Interviewer: A proline at the end of a loop, just ahead of a helix, marks the site on our target, a phage tail assembly protein from Morganellaceae.

The target sequence is: MEKTKVVQLSKPIESNDGKEVYTEIHLHEPALIEVEQFYDAQAKSPNSSLPAMRLLIALVSNIPESVLKKMAITDFNVCREYLLVFLSGNPDFSSGSD

The starting minibinder, 75 residues long, is: NKHEEILAILAIIKKYLEPLIELVEEKYEKAKKAGASEEEVKALQMASLYLRDLKDEVGEAEQKEEKAEAEEEAQ

This is the structural model for those sequences.
Amino acid sequence: MEKTKVVQLSKPIESNDGKEVYTEIHLHEPALIEVEQFYDAQAKSPNSSLPAMRLLIALVSNIPESVLKKMAITDFNVCREYLLVFLSGNPDFSSGSD
Amino acid sequence: NKHEEILAILAIIKKYLEPLIELVEEKYEKAKKAGASEEEVKALQMASLYLRDLKDEVGEAEQKEEKAEAEEEAQ
């Protein structure tokens, strides 16, 4: 299992003032406290896990959510797939697990 | 006019956000170097992320307001 991952973005994302520009996202394995923050956010948004996952990506990449909202969905899913591996040791969304 | 008032308010907000973000990031880096608890370090990081996100939203609001003003002047 990779302790860090670099996700190459299909297109750059940047803050509105252009001072934060990202062509890749550096993710690390979440610490327990970051996982706790993820589940707290999920409890606040029970209809969708996207806001909670976006927060987790922000916490492990140090990129603000407003910038992450600009990601192509395929890039977002690459980040999500990596991070979900660390979350699968607990009750997870496994309805399609056969 | 209302566009000028709104833009002035947004400019003031953005002006104060800049030094606040710098302060929070300074405290974050110092806490990391001092070996502070994970909770303290993550709280400071979360504050930084939140404020940077807010700055981005203020910039978006400014652009939207400037565009609306330009459209009204074109009529």
């Amino acid at each position: 299992m990779e302790k860090t991952k670099v996700v190459q973005l299909s297109k750059p994302i940047e803050s509105n003032d252009g001072k934060e520009v990202y062509t890749e996202i550096h993710l690390h394995e979440p610490a327990l406290i970051e996982v706790e923050q993820f589940y707290d956010a999920q409890a606040k948004s029970p209809n969708s896990s996207l806001p909670a996952m976006r927060l987790l990506i922000a916490l492990v990449s140090n990129i603000p959510e407003s910038v992450l909202k600009k990601m192509a969905i395929t890039d977002f899913n690459v980040c999500r797939e990596y991070l979900l591996v660390f979350l699968s040791g607990n009750p997870d969304f496994s309805s399609g697990s056969d | 006019n209302k566009h000028e008032e709104i833009l002035a308010i947004l400019a003031i907000i953005k002006k104060y956000l800049e030094p606040l973000i710098e302060l929070v990031e300074e405290k974050y880096e110092k806490a990391k170097k001092a070996g502070a608890s994970e909770e303290e370090v993550k709280a400071l990081q979360m504050a930084s992320l939140y404020l940077r996100d807010l700055k981005d939203e203020v910039g978006e609001a400014e652009q939207k307001e400037e565009k609306a003003e330009a459209e009204e002047e074109a009529q």

How do they meet?

Designer: That proline is the target's P64. The binder's second helix rests L49 and R52 against it, and stretches from target I33 and E34 to the loop holding target N16 and D17. The structures are computed, so every binding effect here is a prediction rather than a measurement. Each mutation is in the binder, and each mutant is compared with the parent, the best design so far.

Interviewer: For binding to the target, is D53->L an upgrade or a downgrade?

Designer: A predicted downgrade. D53, in the second helix, hydrogen bonds to the side chain and backbone of target S66. Leucine's side chain cannot make those bonds, which may be why the mutant has no reliable placement on the target.

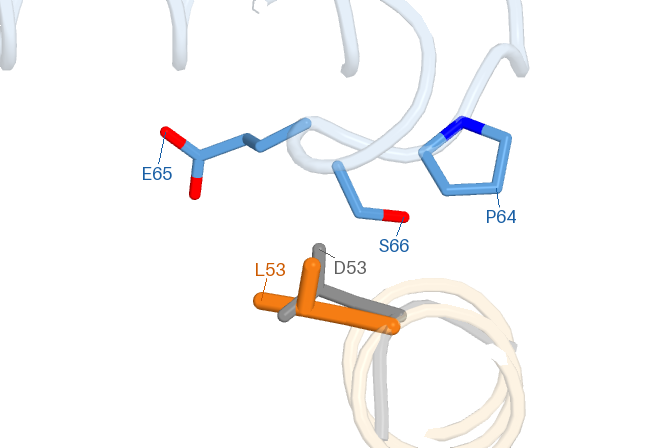
D53->L is overlaid on the parent's pose, with the old side chain gray, the new one orange, and target P64, E65 and S66 blue. These views use one predicted model apiece and draw its polar contacts as dashes; the discussion ignores those that don't recur across predictions.

Interviewer: Does the D56->T mutant still hold onto the target as well as before?

Designer: No, it is predicted to hold on less well. One turn further along, D56 lies against target S15, N16 and S66 and hydrogen bonds to the last two. The mutant's binding mode is uncertain; neutral, branched threonine probably cannot reproduce that network.

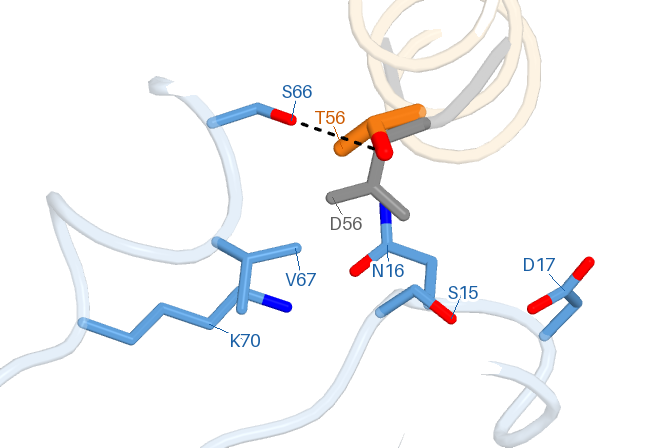
D56->T is shown with target S15, N16 and S66.

Interviewer: Does H3->Y represent an improvement in binding?

Designer: No, modelled binding is neither better nor worse. At this spot early in the first helix, neither ring keeps contact with the target, and the parent stays unchanged.

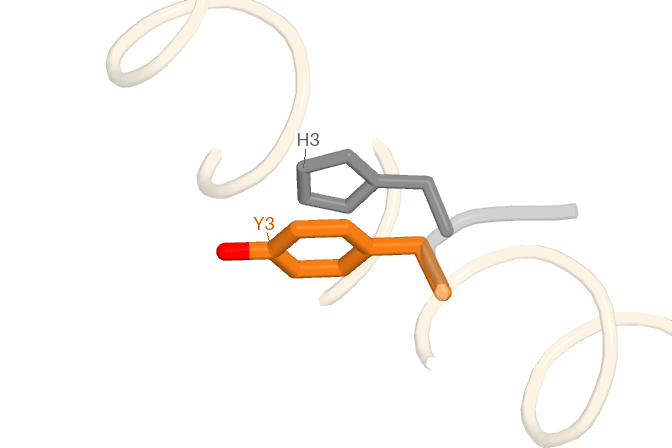
H3->Y is shown with no target residue close enough to draw.

Interviewer: Is R52->V an upgrade or a downgrade?

Designer: A large downgrade, as computed. R52 forms a salt bridge with target E20, hydrogen bonds to N62 and leans on P64. Valine has neither the reach nor the charge, a likely reason no convincing bound arrangement emerges.

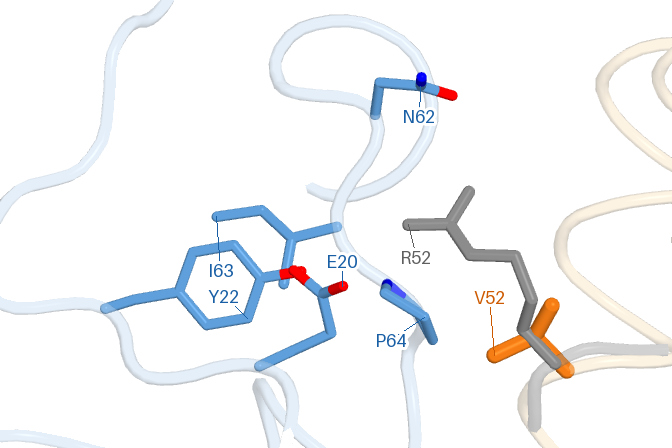
R52->V is shown with target E20, N62 and P64.

Interviewer: With L49->F, does the binder hold on as well?

Designer: No, its predicted grip is weaker. L49 nestles among target L59, N62, I63 and P64, whereas the mutant cannot be placed with confidence. Phenylalanine is also hydrophobic, so its bulk or shape may be the problem.

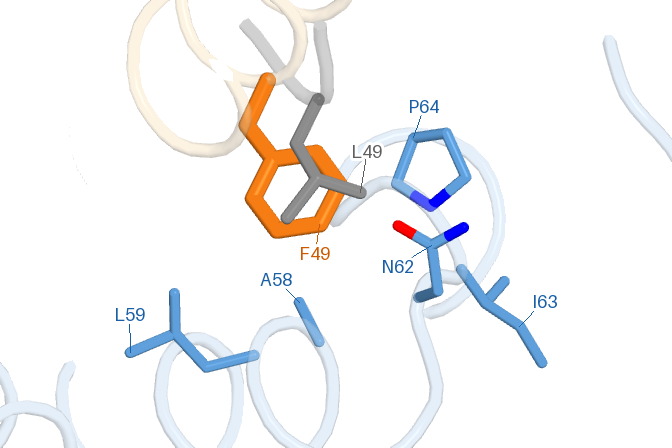
L49->F is shown among target L59, N62, I63 and P64.

Interviewer: Is D56->A an improvement?

Designer: No, a predicted regression, with the docking left uncertain. Alanine removes the carboxylate facing target N16 and S66. Since threonine also falls short, the site seems to favor aspartate's particular geometry or charge.

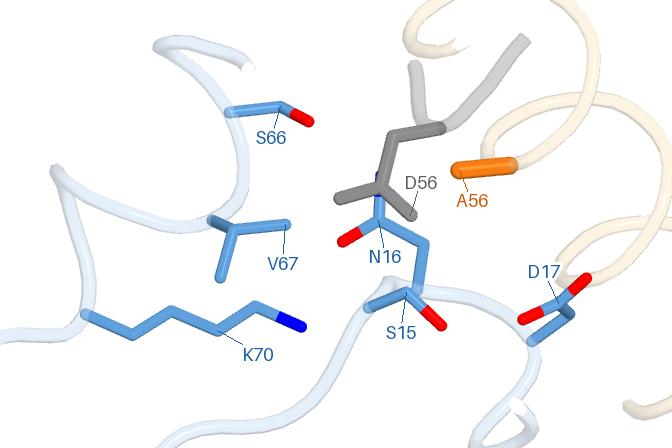
D56->A is shown beside target S15, N16 and S66.

Interviewer: Upgrade or downgrade for E60->L?

Designer: Neither; the prediction is a sideways move. E60, further along the second helix, only grazes target N16. Leucine settles against it, but the added contact brings no clear benefit and isn't kept.

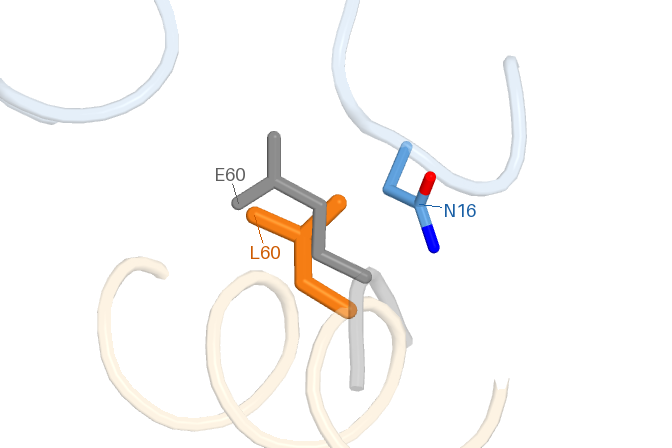
E60->L is shown beside target N16.

Interviewer: Does E38->Y hold on as well as the parent?

Designer: Yes, about as well in the model. Near the start of the second helix, E38 just brushes target A31. Tyrosine rests on target A31 and I33 and hydrogen bonds to E34, but binder K42 loses its contact with target I33. These changes may cancel, and E38 stays.

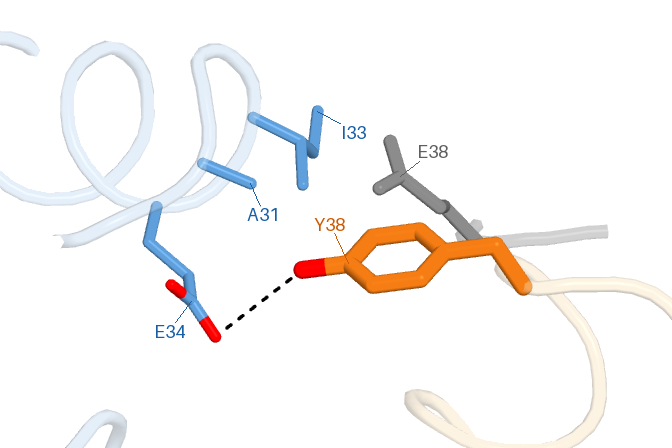
E38->Y is shown with target A31, I33 and E34.

Interviewer: Does K42->L improve binding?

Designer: Yes, a large predicted improvement, and this mutant becomes the parent. K42, in the second helix, touches target I33 and forms a salt bridge with E34. Leucine gives up that bridge and packs against target I33 and Q37, while binder M46 also meets Q37. A hydrophobic side chain probably suits the surface around that isoleucine better than a charge, which is costly to pull out of water.

Elsewhere, binder E18 loses both its salt bridge with target K19 and its like-charge approach to target D17, while binder K55 comes near the positive K19.

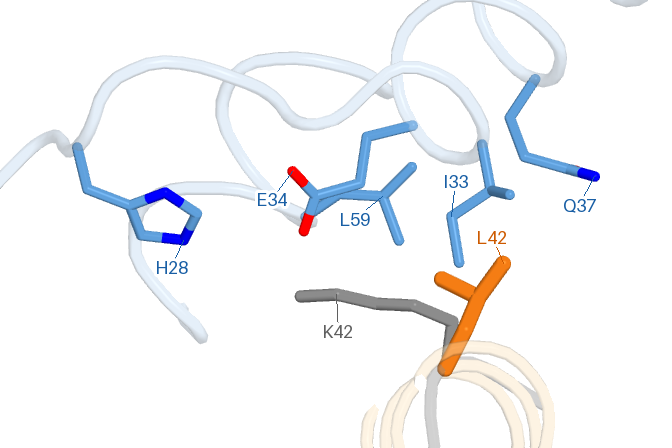
K42->L is shown with target I33, E34, Q37 and L59.

Interviewer: On that parent, is K27->Q an upgrade or a downgrade?

Designer: Neither, by prediction, so K27 stays. Neither side chain engages the target steadily from this first-helix position. The salt bridge from binder E18 to target K19 returns, without evident gain.

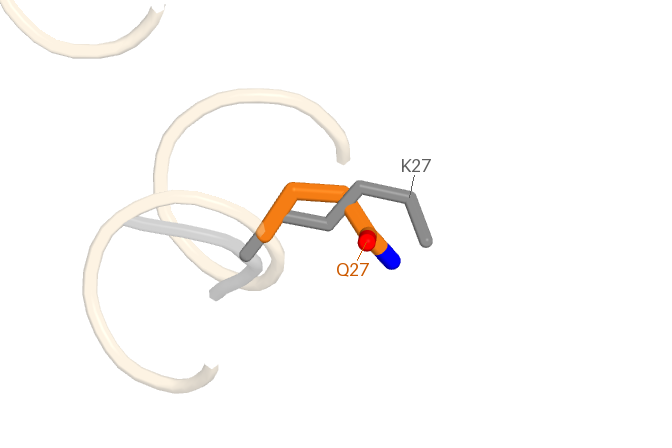
K27->Q is shown with no target residue in drawing range.

Interviewer: Does L49->H still hold onto the target as well?

Designer: No, it is expected to hold on far less well. In this parent, L49 touches target A58, L59, N62, I63 and P64. Histidine adds a hydrogen bond to N62 but loses L59 and I63. Apparently a polar bond cannot replace that hydrophobic packing.

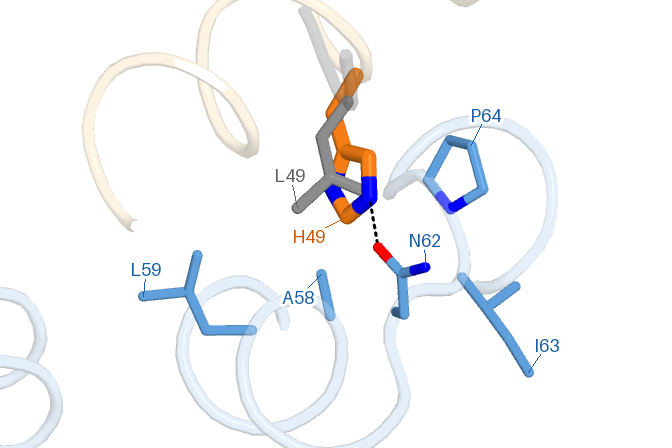
L49->H is shown among target A58, L59, N62, I63 and P64.

Interviewer: Does R52->W represent an improvement?

Designer: No, a severe predicted regression, with no dependable bound structure. Tryptophan is large but cannot replace the salt bridge to target E20. Taken with valine, this suggests the position needs arginine's charge and flexible reach.

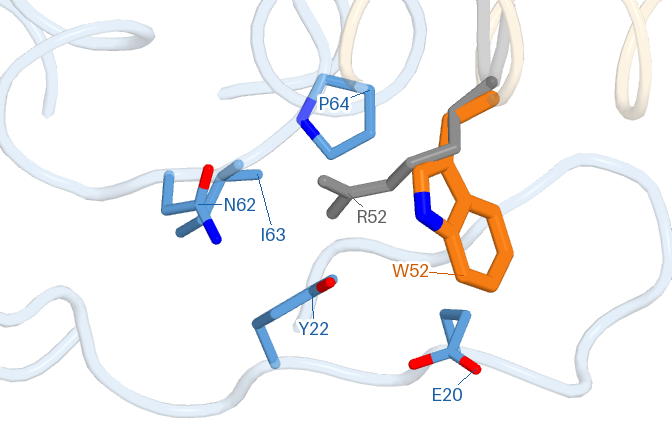
R52->W is shown near target E20, Y22, N62 and P64.

Interviewer: Is E22->K a step up or down?

Designer: A sideways step in predicted binding, and it isn't carried forward. The charge reverses, but this first-helix position has no lasting contact with the target either way.

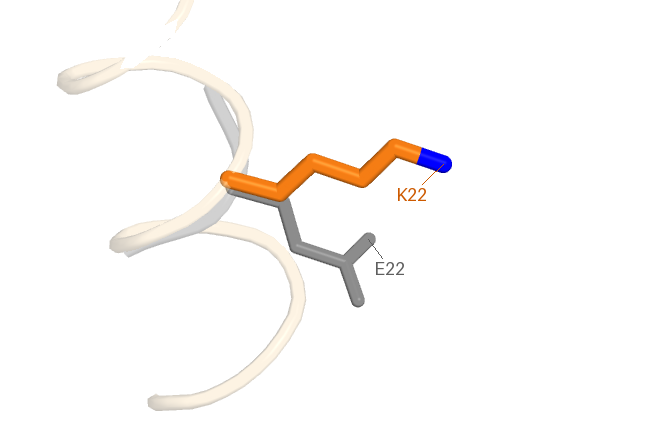
E22->K is shown with no target residue near enough to appear.

Interviewer: Does the L49->I mutant keep the parent's grip?

Designer: No, it holds on less well in the prediction. Isoleucine keeps target A58 and L59 but loses N62, I63 and P64, although binder L42 gains contact with target L59. The two side chains are the same size, so where they branch seems to matter.

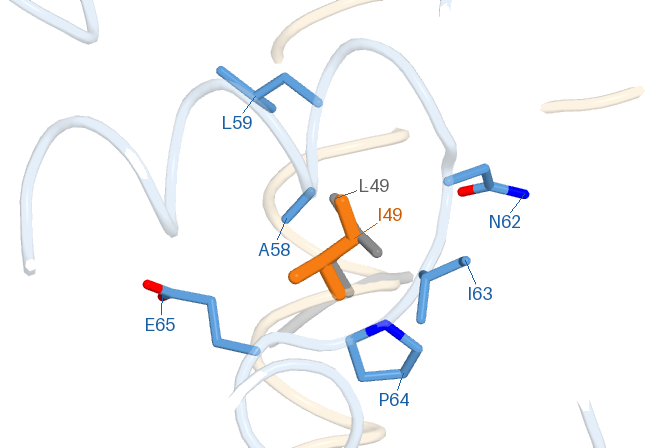
L49->I is shown with target A58, L59, N62, I63 and P64.

Interviewer: Is L49->P an improvement?

Designer: No, a large computed regression, and how the mutant would dock is unclear. Proline lacks leucine's reach into the target's hydrophobic patch. It also lacks a backbone amide hydrogen, so it may distort the binding helix.

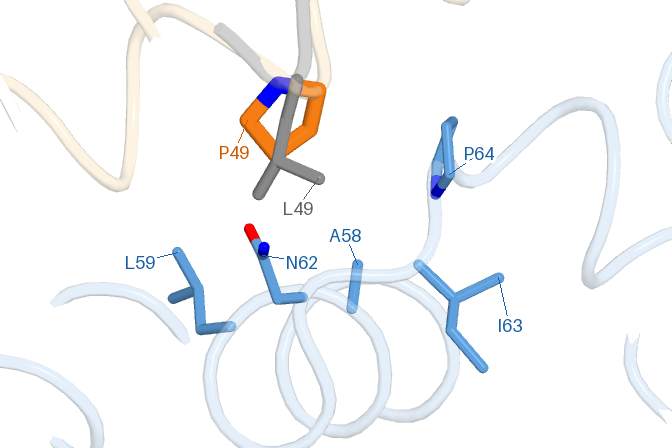
L49->P is overlaid on the parent's pose beside target L59, I63 and P64.

Interviewer: Is G59->V an upgrade or a downgrade?

Designer: A large predicted upgrade, so it joins L42 in the new parent. Glycine at this second-helix position makes no steady contact, while valine lies against target N16 and D17. Binder D56 gains a hydrogen bond to target N16, and binder Q63 gains one to that residue's backbone. Valine plausibly fills a gap beside the loop, and replacing flexible glycine may also steady the helix.

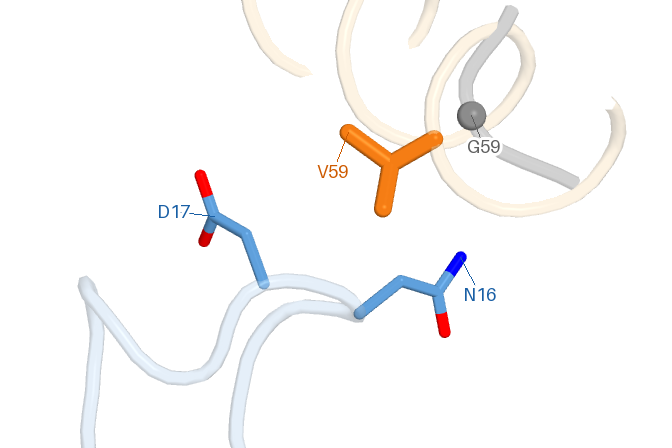
G59->V is shown beside target N16 and D17.

Interviewer: Does V59->E hold on as well?

Designer: No, modelled binding weakens. Glutamate still touches target N16 and D17, but puts a negative charge beside the negative D17, which may repel it. Binder D56 also loses a hydrogen bond to target N16 and its salt bridge with target K70.

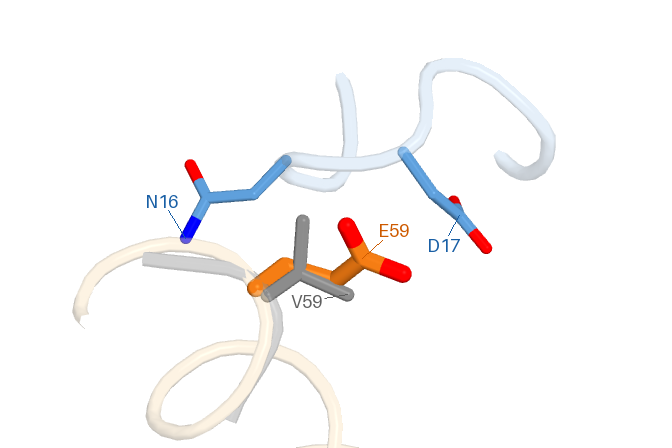
V59->E is shown with target N16 and D17.

Interviewer: Does the reversal, L42->K, improve on this parent?

Designer: No, a predicted regression. Lysine keeps target I33 and restores the salt bridge with E34, but gives up Q37 and L59. Binder Q45 also stops packing against target L59, though binder D53 gains contact with target P64. Again, packing appears worth more here than the charge pair.

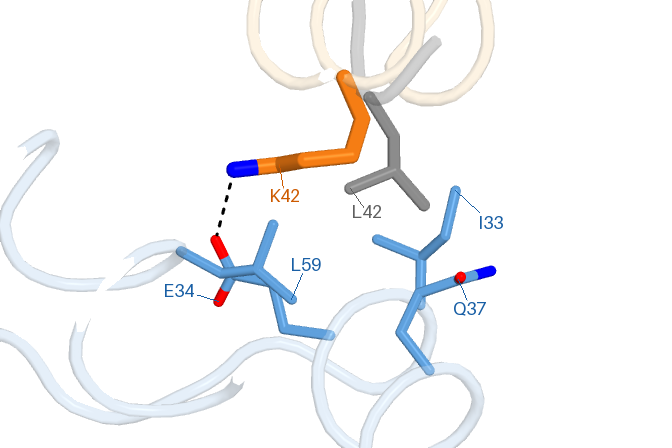
L42->K is shown with target I33, E34, Q37 and L59.

Interviewer: And V59->Q, upgrade or downgrade?

Designer: A downgrade in the model. Glutamine keeps contact with target N16 and D17 and adds a hydrogen bond to D17's backbone, yet binder D56 suffers the same losses as with glutamate. Charge alone therefore cannot explain both results; a longer polar side chain may unsettle D56.

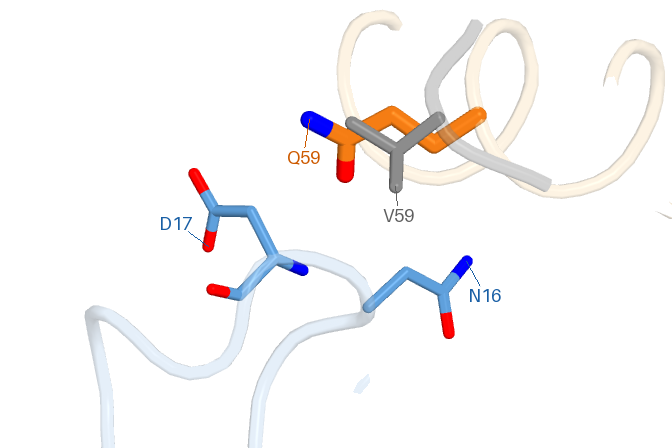
V59->Q is shown next to target N16 and D17.

Interviewer: Which design comes out best overall?

Designer: The one carrying K42->L and G59->V. It is predicted to bind far better than the start, with a confidently modelled interface.

Its sequence is: NKHEEILAILAIIKKYLEPLIELVEEKYEKAKKAGASEEEVLALQMASLYLRDLKDEVVEAEQKEEKAEAEEEAQ

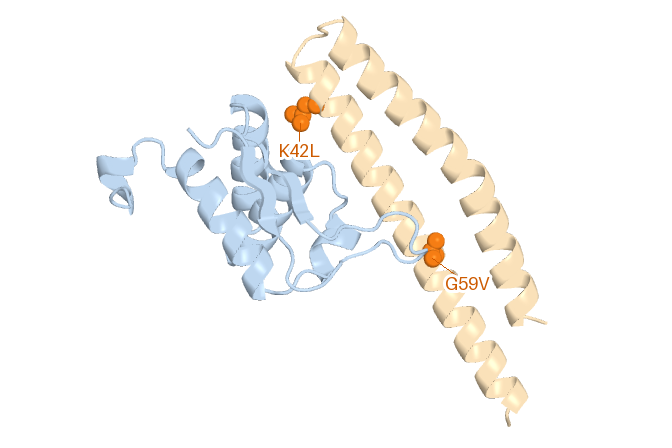
The final complex shows the target in pale blue and the binder in pale orange, with the side chains from K42->L and G59->V as orange spheres.

Interviewer: So what does this target want from a binder?

Designer: The predictions favor an interface carried by the second helix. At its center, binder L49 fits among target A58, L59, I63 and P64 better than any replacement tried. Beside it, they favor long, positive R52 to reach target E20, and short, acidic D53 and D56 to hydrogen bond with target S66, with D56 also engaging target N16 and K70. On the flanks they favor nonpolar side chains: binder L42 against target I33, Q37 and L59, and binder V59 against target N16 and D17.

They argue against removing those central polar groups, reshaping binder L49, putting lysine at binder position 42, or having glycine or a long polar side chain at binder position 59. The mutations tried on the first helix, and the extra contacts at binder positions 38 and 60, leave predicted binding about where it is.